Student: A lone histidine sits among the strands and loops of this site on a lipocalin-like protein from Bacteriovoracales. Here are the sequences.

Target: MRLSFCMITLLFFSLLSTAQAEQLKHDPEVTNYVHLDQYLGTWYEVARFKDHPFQNDCLSSKAEYSIDGKFIAVKNSCKTLSGEIKVAHALAKVKDKETNAKLKVSFVPFFNRFGLFAGDYWILDTKEDSYSLVGAPNRKFLWILSRTPVLDEAIMNDLKAKAKEQGYDLNNLIETKTWE

Starting minibinder: SLHEIFEDFALRLLRKADGADEELFKEEFKEFVEDLKENGYNLSDEELKEIYDKYLEVFKEFWA

Modelled complex:
Amino acid sequence: MRLSFCMITLLFFSLLSTAQAEQLKHDPEVTNYVHLDQYLGTWYEVARFKDHPFQNDCLSSKAEYSIDGKFIAVKNSCKTLSGEIKVAHALAKVKDKETNAKLKVSFVPFFNRFGLFAGDYWILDTKEDSYSLVGAPNRKFLWILSRTPVLDEAIMNDLKAKAKEQGYDLNNLIETKTWE
Amino acid sequence: SLHEIFEDFALRLLRKADGADEELFKEEFKEFVEDLKENGYNLSDEELKEIYDKYLEVFKEFWA
Repeated sequence: MRLSFCMITLLFFSLLSTAQAEQLKHDPEVTNYVHLDQYLGTWYEVARFKDHPFQNDCLSSKAEYSIDGKFIAVKNSCKTLSGEIKVAHALAKVKDKETNAKLKVSFVPFFNRFGLFAGDYWILDTKEDSYSLVGAPNRKFLWILSRTPVLDEAIMNDLKAKAKEQGYDLNNLIETKTWE
Repeated sequence: SLHEIFEDFALRLLRKADGADEELFKEEFKEFVEDLKENGYNLSDEELKEIYDKYLEVFKEFWA
């Protein structure tokens, strides 16, 4: 009876396929190339994952990027529930010059003054004059950024679909209050 | 504010560094402690050690 041969072949193929799938699932794919000079300036947050330890009190947020020597200077602004505007400054560096899409960002959170944080900022998809889909490689964090305070709904839905394809859990996604 | 003193230390360190330079880190940490004292913030030795160890870990991670 040749049942054992088919079973062994299926098991061997299944094991190899599982290991390859796990390797492919460790990192989301970043966009092919980011024109950093065109990526600078103001980005409004239109959506993010809930329960971000550094943004839980933020109703609306924006980021401003500029050149600072070999770094990208980051200015993050947040409007809180109380109406207070909080500003934090950070530095980012590009880790992957082939794409410019993998950055490391370092900053001090407002509510954890003892912590310097270094986070991964991976650009999954962008049109530098319109939108950016940014995620952490561990898939615990995601942002949808826009050049305008309101992003077209069709673009928003496309970016949500791309994030889901990359293994991000959209149950964590909230749409944030428009800046202003 | 206290957050601004911590933020200034972190950014100043990163701008000066050309890698995970622990001697530079130690020098900048001493300046940071003096800045805290000058602004009326007196942290315990245990608190300062906790900050030192955490910031050094992240400083190395940023350059890794």

How do we judge mutations to the binder?

Tutor: Each variant is compared with the reference, the best design so far. Both the complexes and the binding outcomes are computed predictions, not measurements.

Student: What does glutamate 7 to aspartate do, in the first helix?

Tutor: The predicted effect is negative. Glu7 lies against the target's Ala88 and His89, hydrogen bonding to the histidine, including its backbone. Aspartate keeps the charge but may be too short to reach, though the variant's pose is too uncertain to tell.

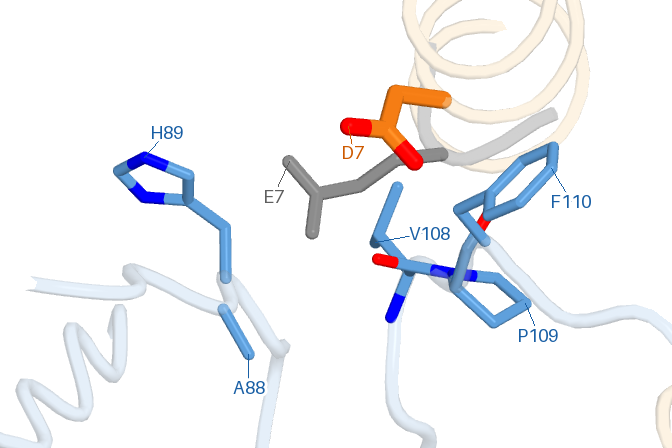
Glutamate 7 to aspartate near Ala88 and His89, with the old side chain gray, the new one orange and target residues blue. In every panel, a dashed line is a polar contact in that particular model; some don't hold up in repeat predictions, and the text doesn't count them.

Student: And phenylalanine 62 to glutamate, in the third helix?

Tutor: Predicted affinity falls. The ring rests against the target's Phe71, Lys93, Lys104 and Ser106. Glutamate yields no reliable pose, but those lysines may offer their hydrocarbon stems for packing more than their charges for pairing.

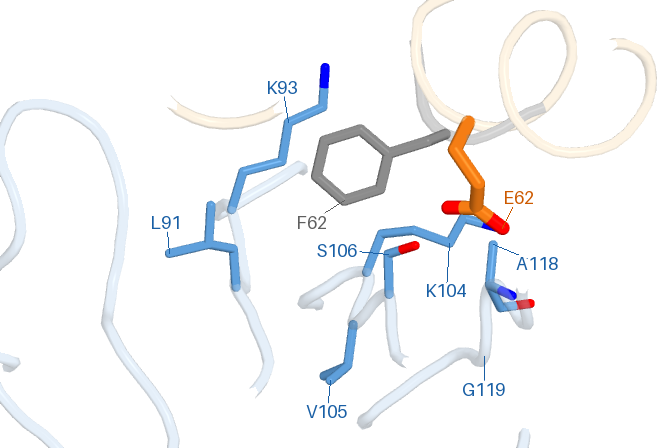
Phenylalanine 62 to glutamate, overlaid on the earlier design's pose, near the target's Lys93, Lys104 and Ser106.

Student: What about arginine 15 to phenylalanine, in the first helix?

Tutor: It underperforms in silico. Arg15 forms a salt bridge with the target's Asp68, which an uncharged ring cannot replace. That is the likely cost, although the variant cannot be placed with confidence.

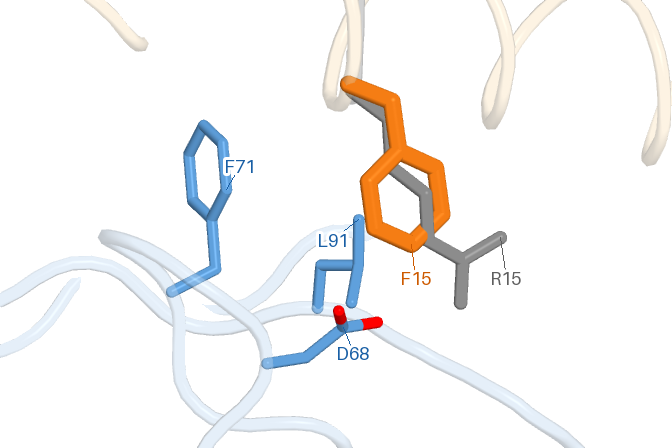
Arginine 15 to phenylalanine beside the target's Asp68, Phe71 and Leu91.

Student: Leucine 11 to phenylalanine, one turn earlier?

Tutor: Predicted affinity holds about steady. Like leucine, the ring covers the target's His89, Ala90 and Leu91, and it also reaches Phe107. But the binder's Glu7 loses its hydrogen bonds to His89, perhaps cancelling the gain.

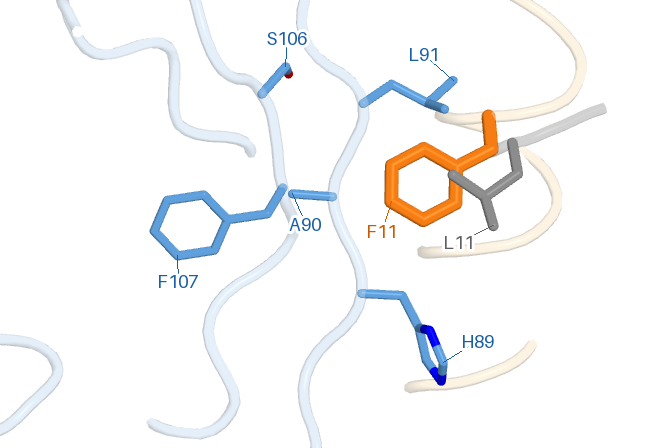
Leucine 11 to phenylalanine near the target's His89, Ala90, Leu91 and Phe107.

Student: Suppose we pair phenylalanine 6 to tyrosine with glutamate 47 to aspartate.

Tutor: The predicted effect is neutral. In the first helix, Phe6 touches the target's Phe114, whereas Tyr6 meets Val108 and Arg113 and hydrogen bonds to the arginine's backbone. In the third, position 47 loses a marginal contact with Phe114. It looks like an even trade.

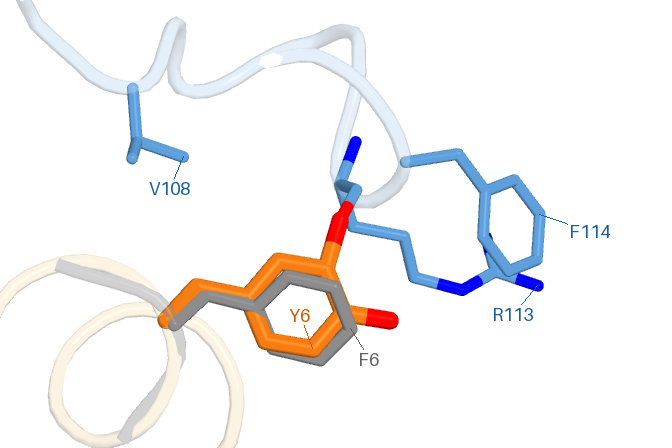
Phenylalanine 6 to tyrosine near the target's Val108, Arg113 and Phe114.

Student: Alanine 64 to leucine, at the binder's tail?

Tutor: The model sees little difference. Either residue hydrogen bonds to the target's Lys95 through its own backbone, which needs no particular side chain.

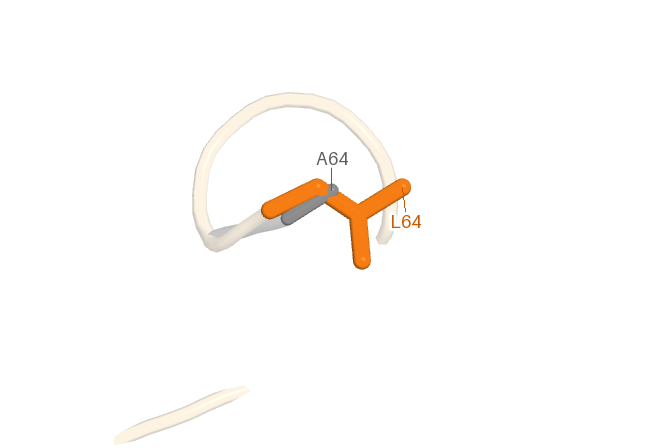
Alanine 64 to leucine, with no target residue near enough to draw.

Student: How about alanine 10 to tyrosine together with valine 58 to asparagine?

Tutor: The pair is predicted to stabilize the complex and becomes the reference. Ala10, in the first helix, only grazes the target's Val108 and Leu116. Tyrosine seems to fill that space, packing against Ser106 and Leu116 and hydrogen bonding to the serine. In the third helix, Asn58 keeps valine's contact with Leu116 but gives up Phe117 and Ala118. The binder's Tyr55 also gains a hydrogen bond to the target's Gly115 backbone. Neither mutation can be credited alone.

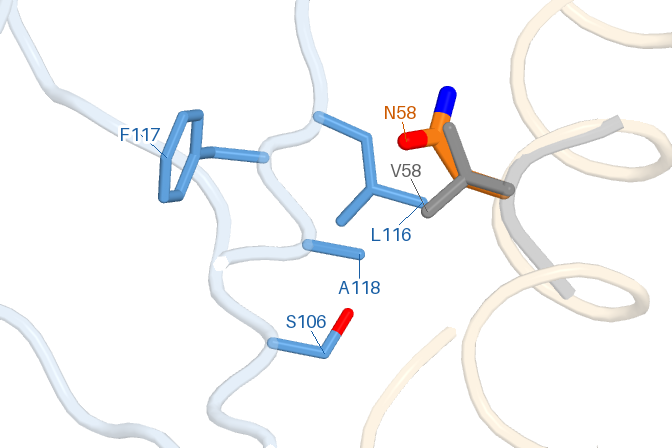
Valine 58 to asparagine near the target's Ser106, Leu116, Phe117 and Ala118.

Student: On that background, what does phenylalanine 6 to alanine do?

Tutor: Predicted affinity rises, and the mutation is carried forward. The ring here lies against the target's Val108 and Phe114, while alanine touches Phe111. The binder's His3 loses its hold on Val108, but Tyr10 gains Phe107 and Val108, and Tyr55 gains Pro109. Removing bulk may let this target loop settle against the tyrosines.

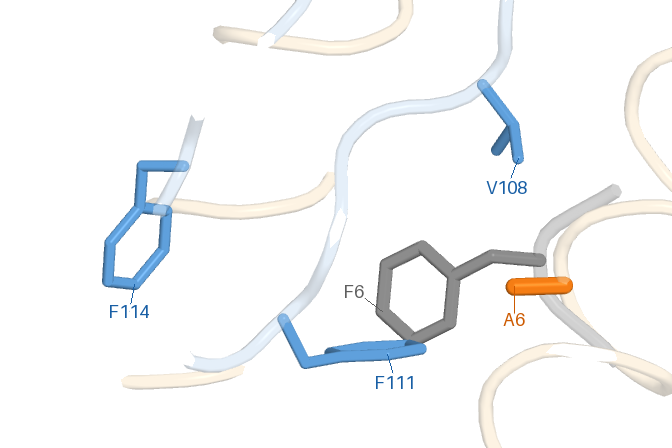
Phenylalanine 6 to alanine near the target's Val108, Phe111 and Phe114.

Student: Glutamate 7 to proline, with isoleucine 51 to leucine?

Tutor: That variant is far less likely to bind, by the model. Pro7 keeps contact with the target's Val108 but loses the hydrogen bonds to His89, and proline tends to distort a helix. Position 51, in the third helix, switches from the target's Phe111 to Phe114, and the binder's Tyr10 and Tyr55 shed some packing. Proline is the likelier cause, but the two are not separated.

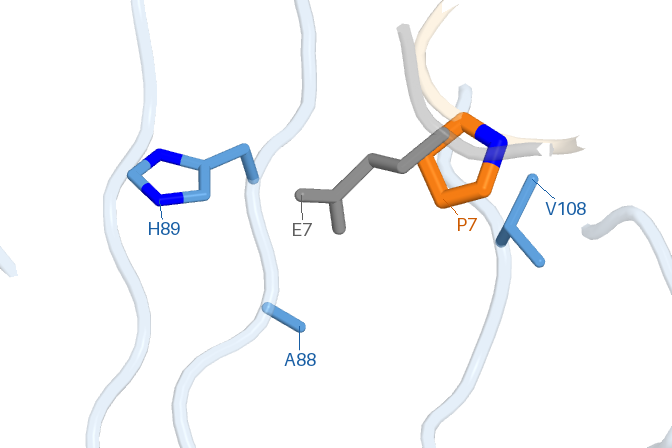
Glutamate 7 to proline near the target's Ala88, His89 and Val108.

Student: Histidine 3 to phenylalanine, near the start of the first helix?

Tutor: It outperforms in silico and becomes the reference. His3 packs only against the target's Phe110. Phenylalanine adds Ala88, Val108 and Arg113, and the binder's Leu2 now meets Phe110 too. A nonpolar ring probably suits this largely hydrophobic patch better.

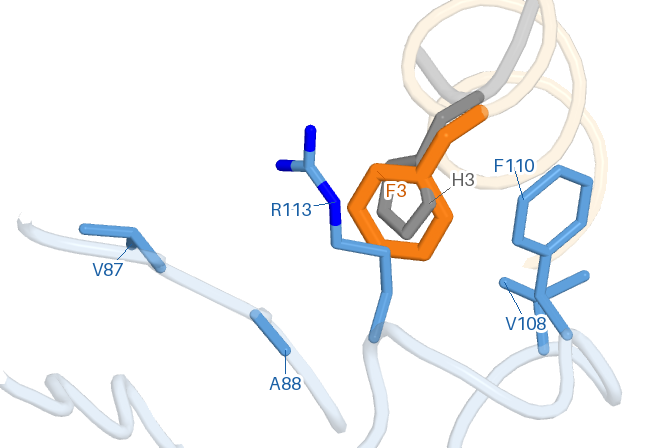
Histidine 3 to phenylalanine near the target's Ala88, Val108, Phe110 and Arg113.

Student: What happens with alanine 6 to methionine?

Tutor: Predicted affinity falls sharply. Both residues merely brush the target's Val108, so their own contacts don't explain it. Elsewhere, the binder's Leu2 loses Phe110, Phe3 loses Arg113 and Tyr10 loses Phe107. As with phenylalanine here, bulk may disturb the neighbors' fit.

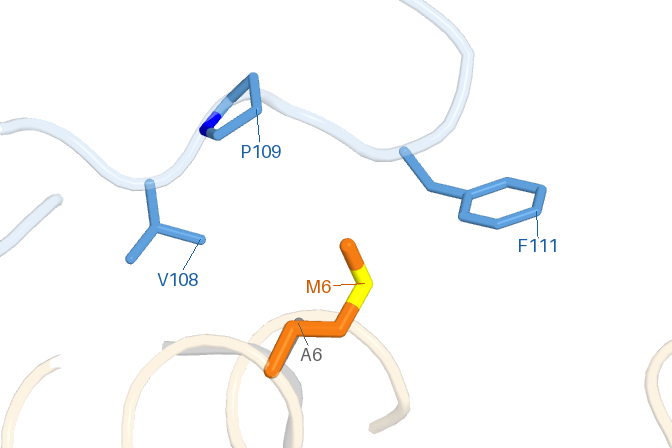
Alanine 6 to methionine near the target's Val108, Pro109 and Phe111.

Student: Tryptophan 63 to tyrosine plus alanine 64 to serine, at the end of the chain?

Tutor: They perform much like the reference in silico. Trp63 lies against the target's Phe71 and Lys93, which the smaller tyrosine hardly reaches, while Ser64 keeps the backbone bond to Lys95. A backbone hydrogen bond gained between the binder's Phe62 and Lys93 may compensate.

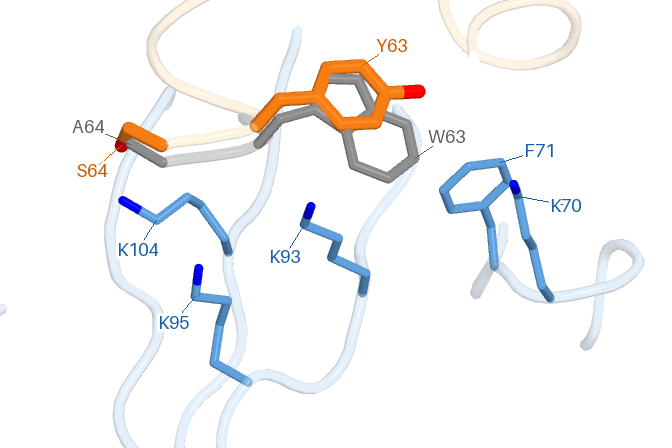
Tryptophan 63 to tyrosine and alanine 64 to serine near the target's Phe71, Lys93 and Lys95.

Student: Glycine 19 to aspartate and asparagine 42 to aspartate?

Tutor: Predicted affinity stays level. Both sit in binder loops without lasting target contact before or after, so the new charges apparently find no partner.

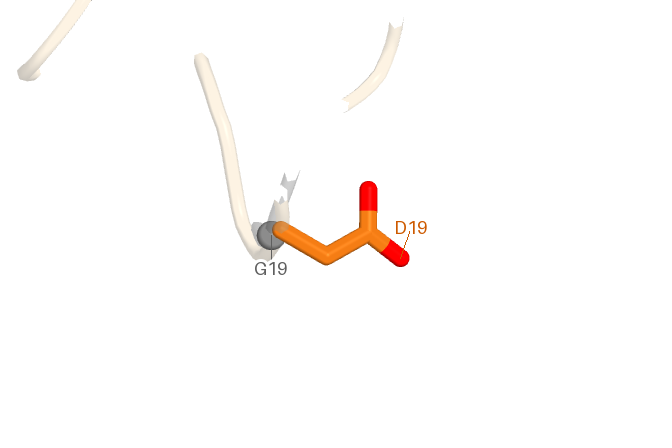
Glycine 19 to aspartate, with no target residue within drawing range.

Student: And alanine 64 to serine by itself?

Tutor: The predicted effect is negligible. The backbone bond to the target's Lys95 gives way to a hydrogen bond with Lys104, seemingly an equal exchange.

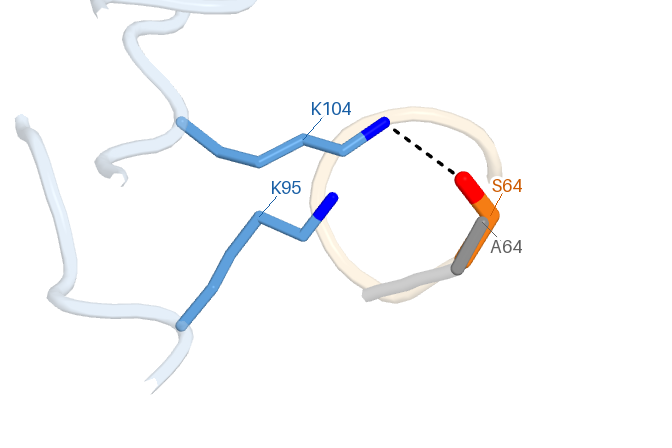
Alanine 64 to serine near the target's Lys95 and Lys104.

Student: Lysine 16 to glutamine, in the first helix?

Tutor: It is about as likely to bind, by the model. Neither side chain engages the target steadily, which probably makes the charge dispensable.

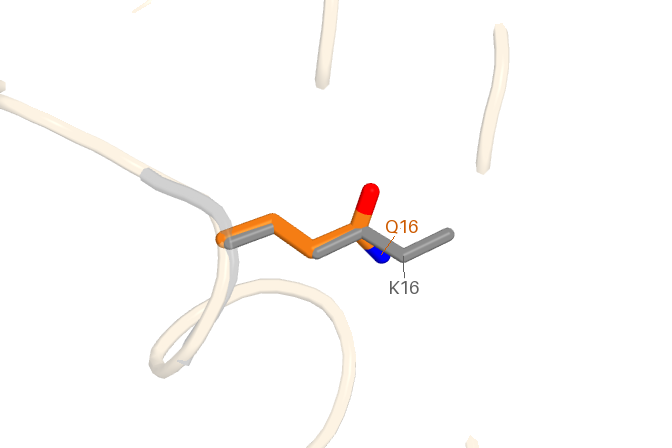
Lysine 16 to glutamine, with no target residue close enough to show.

Student: Tyrosine 55 to lysine, in the third helix?

Tutor: That is predicted to destabilize the complex greatly. Tyr55 covers the target's Val108 and Pro109 and hydrogen bonds to the proline's backbone. Lysine touches Leu116 instead, while the binder's Lys54 loses Pro109 and Asn58 loses its bond to Ser106. A flexible, charged chain seems a poor substitute for a ring against this nonpolar loop.

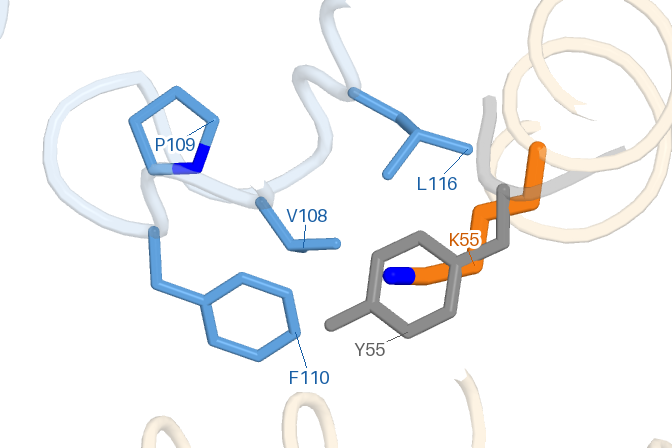
Tyrosine 55 to lysine near the target's Val108, Pro109 and Leu116.

Student: Glycine 19 to aspartate with glutamate 34 to lysine?

Tutor: Predicted affinity is essentially unchanged. Neither the loop position nor position 34, in the second helix, holds a target contact before or after, so even a charge reversal seems tolerated.

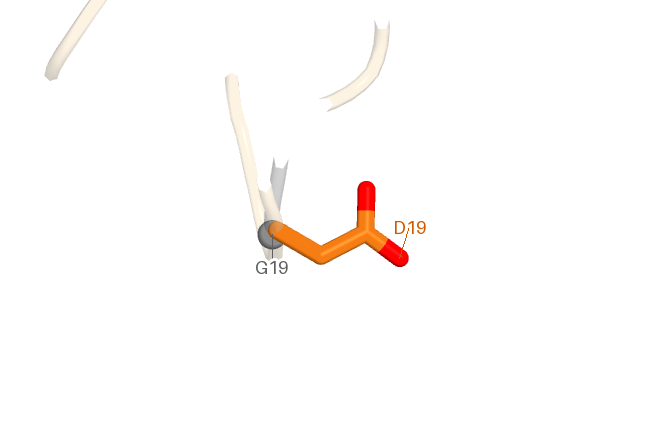
Glycine 19 to aspartate, with no target residue near enough to appear.

Student: Which design comes out best overall?

Tutor: The one carrying Phe3, Ala6, Tyr10 and Asn58. It far outperforms the start in silico, with a confidently predicted interface.

Its sequence is: SLFEIAEDFYLRLLRKADGADEELFKEEFKEFVEDLKENGYNLSDEELKEIYDKYLENFKEFWA

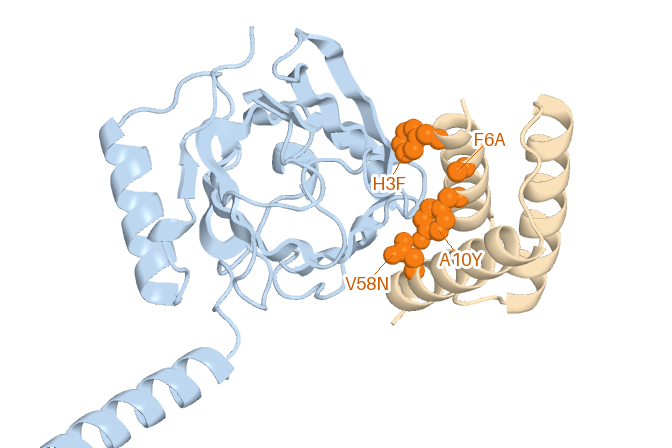
The final complex, with the target pale blue, the binder pale orange and side chains that differ from the start as orange spheres.

Student: So what does this target want from a binder?

Tutor: The predictions favor aromatic rings at binder positions 3, 10 and 55, around the target's loop from Phe107 to Phe110, with a small residue at 6. Tyr10 and Asn58, introduced together, both hydrogen bond to the target's Ser106 in the final model.

Along the target's strands, they favor Glu7 reaching His89, a hydrophobic residue at 11, Arg15 pairing with Asp68, and Phe62 against Phe71 and the nearby lysines. The binder's tail and its positions away from the interface tolerate the changes tried.

They argue against bulk at 6, shortening or probably proline at 7, losing the charge at 15, and replacing the rings at 55 or 62 with charged side chains.